A minibinder against bacterial RNA polymerase subunit sigma-24

The binder covered a mostly helical surface of bacterial RNA polymerase subunit sigma-24, where a hydrophobic stretch of isoleucine, leucine and phenylalanine was bordered by an acidic loop and by polar helix faces. All structures were modelled, and computation alone, with no measurement, decided whether a substitution strengthened, weakened or preserved binding.

Target sequence: MIREFLKGNQSSFNRLVLKYQNKIFNLCYRMLGDQAEAEDVAQDVFVTLFRSVKTFRGDSLFSTWVFRITVNHCKNRLKYLTRRNYFRTQSLDQPLPTEEGEVTPDVEDDGETPEEILVTSEIQDLIQRKIGELDEEHRTAIVLRDIQGLSYQEIADILHLKEGTVKSRIHRARLELKEKLEREGKF

Starting binder, 67 residues: MSKKLFSIIRKLVKKLDKLERKVKREFKNGGSDFSKKEIKRALQQLKNAVRIFKLLFDIMDDEDDDD

The binder's second helix lay along the hydrophobic stretch, while lysines on its first helix paired with acidic target residues. Each variant was made from the baseline, meaning the best design up to that point.

The first variant combined Gln45Glu, Ile52Val and Leu55Met on the second helix. Gln45 had grazed target Glu102 and Val103, Ile52 had rested on target Ile127 and Ile147, and Leu55 on Asp146 and Leu177. Predicted recognition of the target was poorer, and the starting design remained the baseline. No reliable pose emerged, but a smaller valine and a more flexible methionine may have loosened the packing.

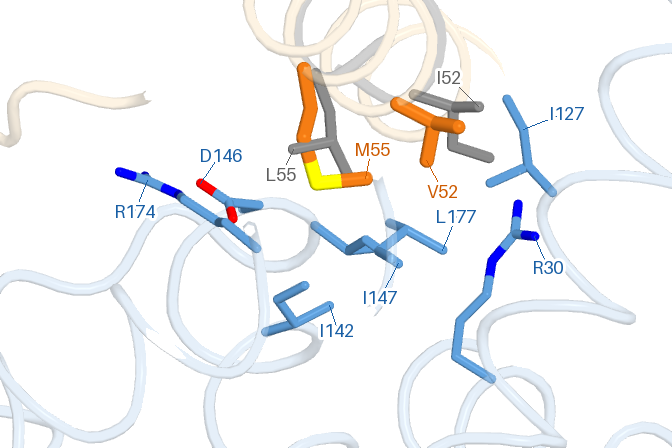
Leu55Met and Ile52Val, with old side chains in gray and new ones in orange, near target Ile127, Ile147 and Leu177 in blue. Dashes in these pictures mark polar contacts in a single prediction; the text goes by what most predictions agree on, which may be fewer bonds.

Asn48Ser, Ile52Leu and Leu56Val altered the same helix. Asn48 had hydrogen-bonded to target Asn26, Ile52 had touched Ile127 and Ile147, and Leu56 had met Ile127 and Phe187. Through these substitutions predicted affinity rose sharply, and the variant became the baseline. Ser48 bonded to both Asn26 and Arg30 of the target, Leu52 added Arg30 and Gln124 to its partners, and Val56 added Leu181. Binder Lys4, Leu5 and Gln44 also reached target Ile123, Phe187 and Lys23, respectively. The reshaped face probably seated more closely, though no single substitution could be credited.

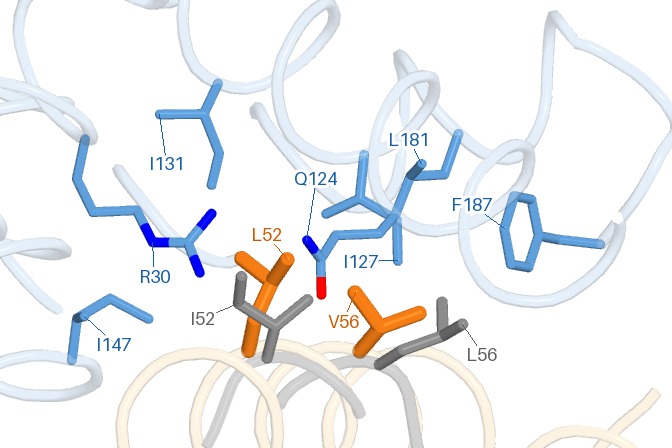
Ile52Leu and Leu56Val with target Arg30, Ile127, Ile147, Leu181 and Phe187.

Leu5Phe, Lys11Ala and Met60His came next. Leu5 had leaned on target Phe187, Lys11 had formed a salt bridge with Glu116, and Met60 had lain against Lys178, Leu181 and Phe187. The predicted call was greatly reduced binding. The binder could not be placed with confidence, perhaps because a charge pair was removed while both contacts with Phe187 were disturbed.

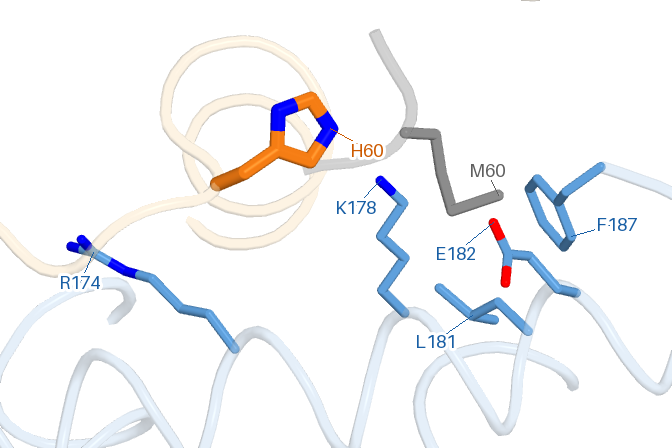
Met60His, laid onto the earlier pose, near target Lys178, Leu181 and Phe187.

Arg41Gln, Ser48Gly and Ile59Val spanned the second helix. Arg41 had touched target Asn22, Ser48 had bonded to Asn26 and Arg30, and Ile59 had sat against Arg174, Leu177 and Lys178. For binding, the set was computed to be strongly unfavorable. The pose shifted, Gln41 made no lasting contact, Gly48 only brushed Arg30, and Val59 lost Leu177. Trimming these side chains likely removed useful anchors, and glycine may also have weakened the helix.

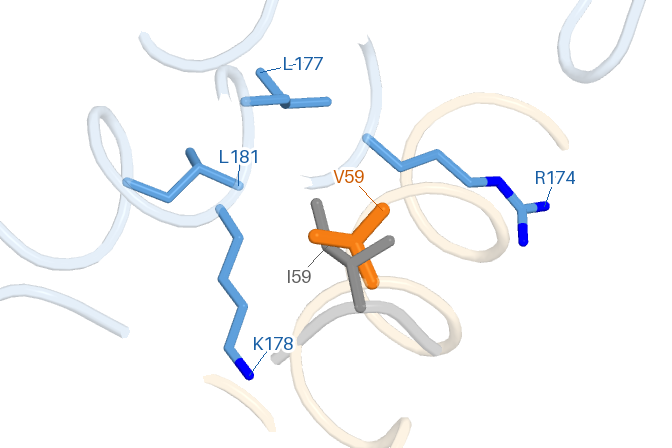
Ile59Val beside target Arg174, Leu177 and Lys178.

Leu5Arg, Ala49Gln and Val56Tyr were tried together. Leu5 had contacted target Phe187, Ala49 had skimmed Arg30 and Gln124, and Val56 had nestled among Ile127, Leu181 and Phe187. The variant was predicted to be a major setback. Gln49 touched Gln124, and Tyr56 kept Ile127 and Leu181 while bonding to the backbone of Phe187, but Arg5 found no steady partner. Binder Lys4, Leu52 and Leu55 also lost contacts, suggesting that the added bulk disturbed nearby packing.

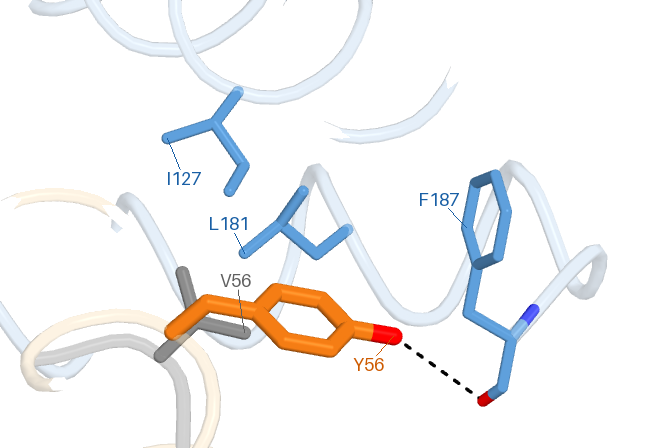
Val56Tyr among target Ile127, Leu181 and Phe187.

Met1Ser, Arg51Asn and Met60Phe followed. Met1 had covered target Lys186 and Phe187, Arg51 had bonded to the backbone of Ile147 and Gln148, and Met60 had touched Lys178, Leu181 and Phe187. In this variant, modelled recognition was poorer. Asn51 kept the bond to Ile147 and Phe60 added Glu182, but Ser1 disengaged and binder Lys4 left Ile123. Lost packing at the binder's amino terminus was one plausible cause.

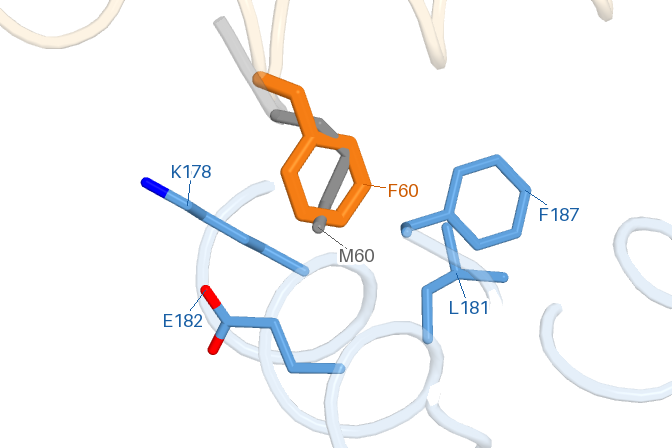
Met60Phe with target Lys178, Leu181, Glu182 and Phe187.

Lys18Arg, Lys22Leu and Arg51Leu changed three basic residues. Lys18 had paired with target Asp110, Lys22 had no regular partner, and Arg51 had held the backbone of Ile147 and Gln148. So modified, the binder fell steeply in predicted affinity. Arg18 kept the salt bridge and Leu22 stayed clear, while Leu51 touched Ile147 without hydrogen bonding. The target's backbone there probably preferred a polar partner.

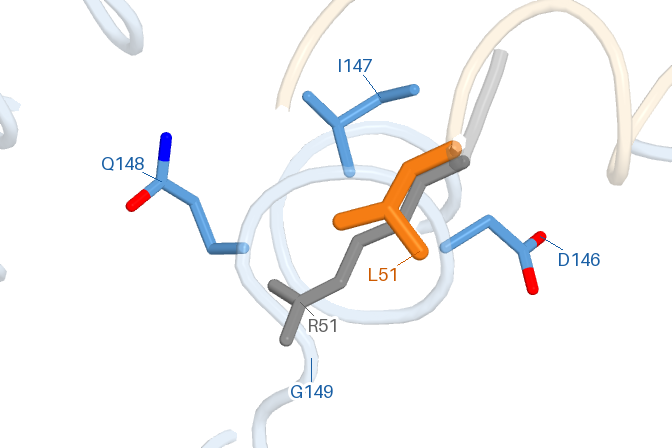
Arg51Leu beside target Asp146, Ile147 and Gln148.

Another variant carried Leu5Asn, Ala49Leu and Leu52Tyr. Leu5 had met target Phe187, Ala49 had lightly touched Arg30 and Gln124, and Leu52 had fitted among Arg30, Gln124, Ile127 and Ile147. The prediction was much weaker binding. With no dependable pose, crowding at positions 49 and 52 and the loss of a hydrophobe at 5 remained only possible explanations.

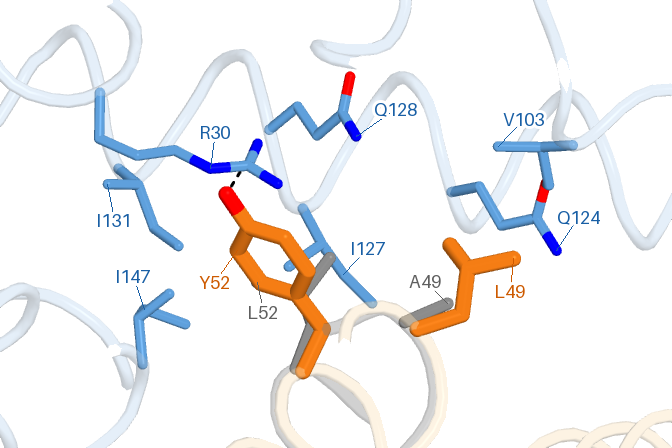
Leu52Tyr and Ala49Leu near target Arg30, Gln124, Ile127 and Ile147.

Ile39Leu, Gln45Asn and Asp58Met replaced second-helix residues that had made no stable contact with the target. The computed effect on binding was favorable, and all three entered the baseline. Leu39 stayed off the interface, Asn45 grazed target Asn26 and Pro97, and Met58 lay against Arg174. Methionine can pack along an arginine's carbon chain and may have extended the interface, although its contribution was not isolated.

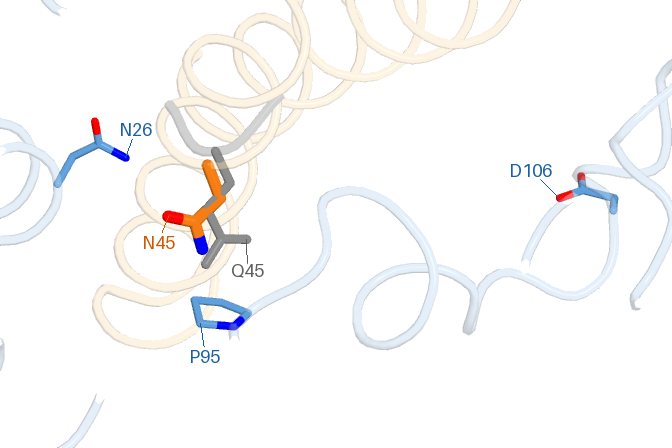
Gln45Asn with target Asn26, Pro95 and Asp106.

Lys4Leu, Leu12Phe and Leu55Asn involved both helices. Lys4 had just reached target Val119 and Ile123, Leu12 had no steady contact, and Leu55 had pressed on Ile142, Asp146 and Leu177. This was likely a large setback for binding, according to the prediction. No trustworthy pose was found, and a polar asparagine plausibly suited the largely hydrophobic site at 55 poorly.

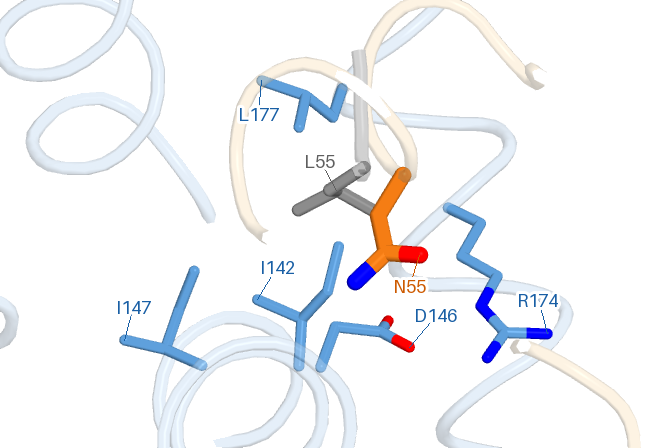
Leu55Asn, laid onto the earlier pose, near target Ile142, Asp146 and Leu177.

Next were Lys15Glu, Arg51Gln and Leu52Gln. Lys15 had paired with target Glu112, Arg51 had bonded to the backbone of Ile147, and Leu52 had contacted Arg30, Ile127 and Ile147. Predicted recognition was far poorer, and the pose was uncertain. Repulsion from Glu112 and an amide placed between isoleucines could each have contributed.

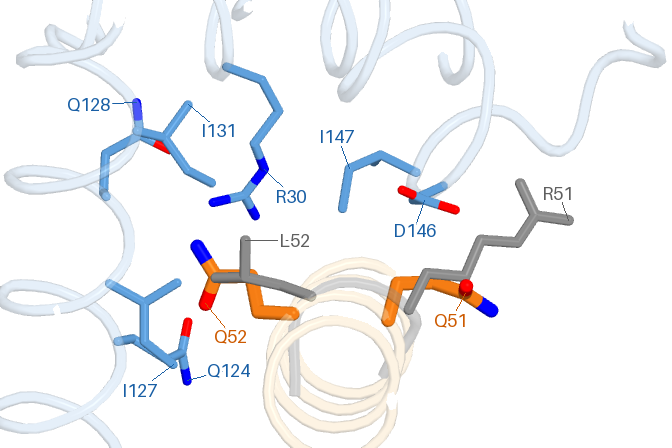
Leu52Gln and Arg51Gln near target Arg30, Ile127 and Ile147.

Lys11Trp, Leu12Gln and Lys15Ala lay on the first helix. Lys11 and Lys15 had formed salt bridges with target Glu116 and Glu112, while Leu12 had been free of the target. With these changes, expected affinity fell. Trp11 only brushed Glu112, Gln12 skimmed Glu112 and Thr120, and Ala15 lost contact. Such glancing touches apparently did not replace the charge pairs.

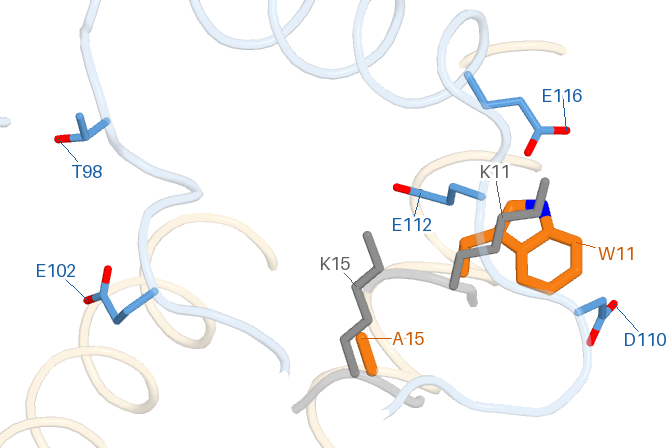
Lys11Trp and Lys15Ala near target Asp110, Glu112 and Glu116.

Leu5Arg, Arg41Thr and Met58Trp were then combined. Leu5 had rested on target Phe187, Arg41 had paired with Glu39 in this baseline, and Met58 had touched Arg174. The predicted call was sharply reduced binding. Thr41 hydrogen-bonded to target Asn22, but Arg5 and Trp58 held nothing steadily, and binder Met1 and Leu52 lost Phe187 and Arg30, respectively. The lost contacts presumably outweighed the new bond.

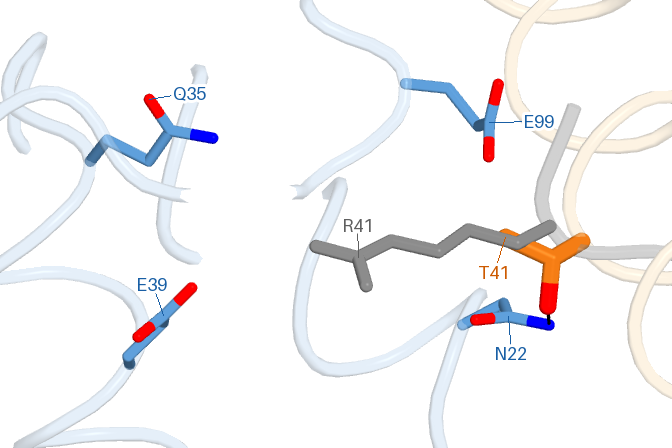
Arg41Thr with target Asn22, Gln35 and Glu39.

Ser35Asn, Gln44Ala and Arg51Asn fell along the second helix. Ser35 had no lasting contact, Gln44 had touched target Asn22, and Arg51 had packed against Ile147 and bonded to its backbone. Against the target, the set was predicted to be favorable, and it became the baseline. Asn35 stayed free, while Ala44 and Asn51 preserved the old contacts with shorter side chains. The hydrogen bond to target Asn26 passed from binder Ser48 to Asn45. These contacts did not clearly explain the gain, but they suggested that Arg51Asn had not been the main liability when combined with Met1Ser and Met60Phe.

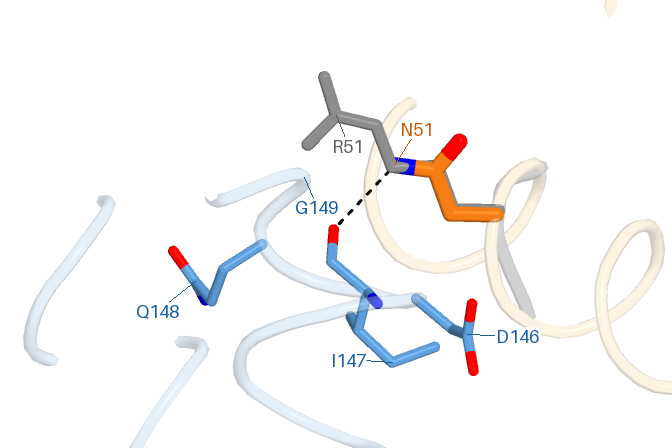
Arg51Asn beside target Asp146, Ile147 and Gln148.

Leu12Glu, Lys15Ile and Gly31Thr altered the first helix and the following loop. Of the old residues, only Lys15 had engaged the target, through its salt bridge with Glu112. The binder's modelled affinity dropped steeply. Glu12 bonded to target Thr120 but sat close to Glu112, which Ile15 touched without balancing its charge. Binder Met1, Lys4 and Ile8 lost contacts, although Leu5 gained target Lys186. Charge repulsion was a likely contributor.

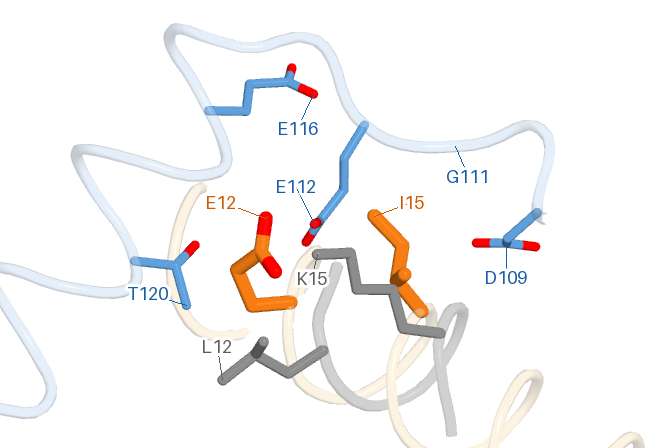
Lys15Ile and Leu12Glu, with the old binder laid onto the new pose, near target Glu112, Glu116 and Thr120.

Leu12Glu also appeared with Glu26Leu and Met60Tyr. Leu12 and Glu26 had no steady target partners, whereas Met60 had lain among target Lys178, Leu181, Glu182 and Phe187. The computed verdict was much weaker binding. No convincing pose was available to explain it, though the added acid and the bulky tyrosine were both suspects.

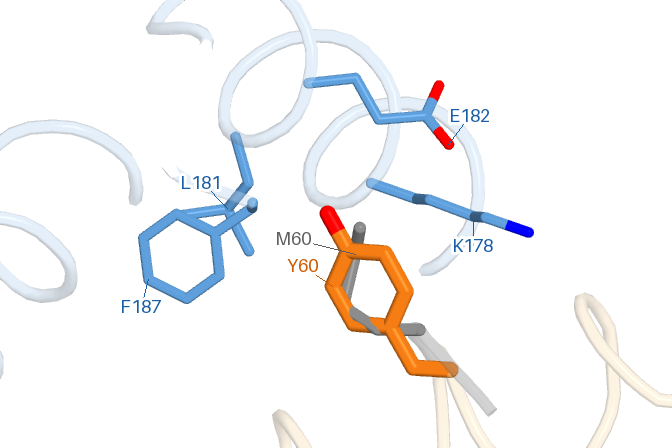
Met60Tyr near target Lys178, Leu181, Glu182 and Phe187.

A related variant joined Leu12Glu, Phe34Val and Met60Tyr. Leu12 and Phe34 had stood off the target, and Met60 had occupied the same site around target Leu181. The predicted effect was strongly unfavorable. The binder shifted, Glu12 again approached target Glu112, Tyr60 lost Lys178, and binder Met1, Lys4 and Ile8 shed contacts. Repulsion may have displaced the first helix, but its effect could not be separated from the other substitutions.

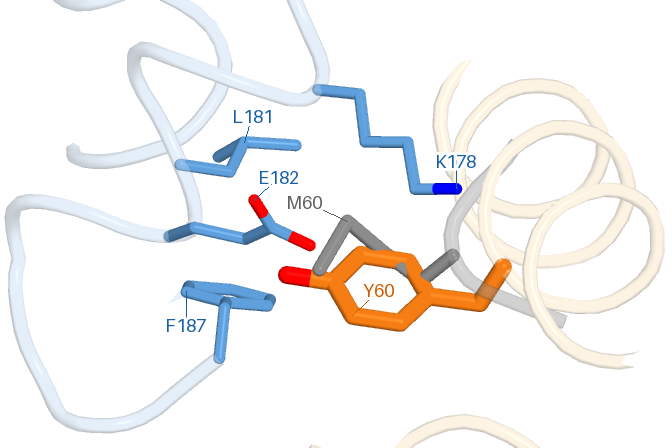
Met60Tyr shown with target Lys178, Leu181, Glu182 and Phe187.

The best design overall carried Ser35Asn, Ile39Leu, Gln44Ala, Gln45Asn, Asn48Ser, Arg51Asn, Ile52Leu, Leu56Val and Asp58Met. It was predicted to bind far better than the start, with a confidently modelled interface.

Final sequence: MSKKLFSIIRKLVKKLDKLERKVKREFKNGGSDFNKKELKRALANLKSAVNLFKLVFMIMDDEDDDD

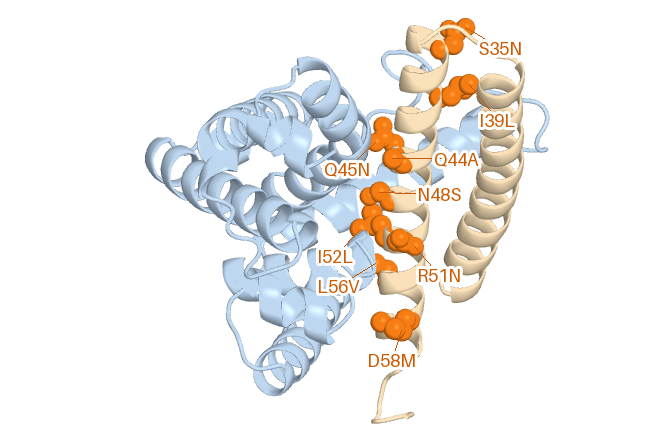
The final complex, with the target in pale blue, the binder in pale orange and side chains that differ from the start as orange spheres.

The predictions favored a closely fitted hydrophobic face on the binder's second helix: Leu52, Phe53 and Val56 around target Ile127, Leu55 and Ile59 against Leu177, and Met58 beside Arg174. Binder Met1, Leu5 and Met60 gathered around target Phe187. At the edges, they favored small polar residues at 45 and 48 for target Asn26 and Arg30, a hydrogen-bond donor at 51 for the backbone of Ile147, and lysines at 11 and 15 for Glu116 and Glu112.

Because substitutions came in groups, the warnings for single positions remained inferences. The predictions argued against polar residues at binder positions 1, 5, 52 and 55, aromatic rings at 52, 56, 58 and 60, larger side chains at 49, further trimming at 48 and 59, and negative charge at 12 or 15, beside the target's acidic loop.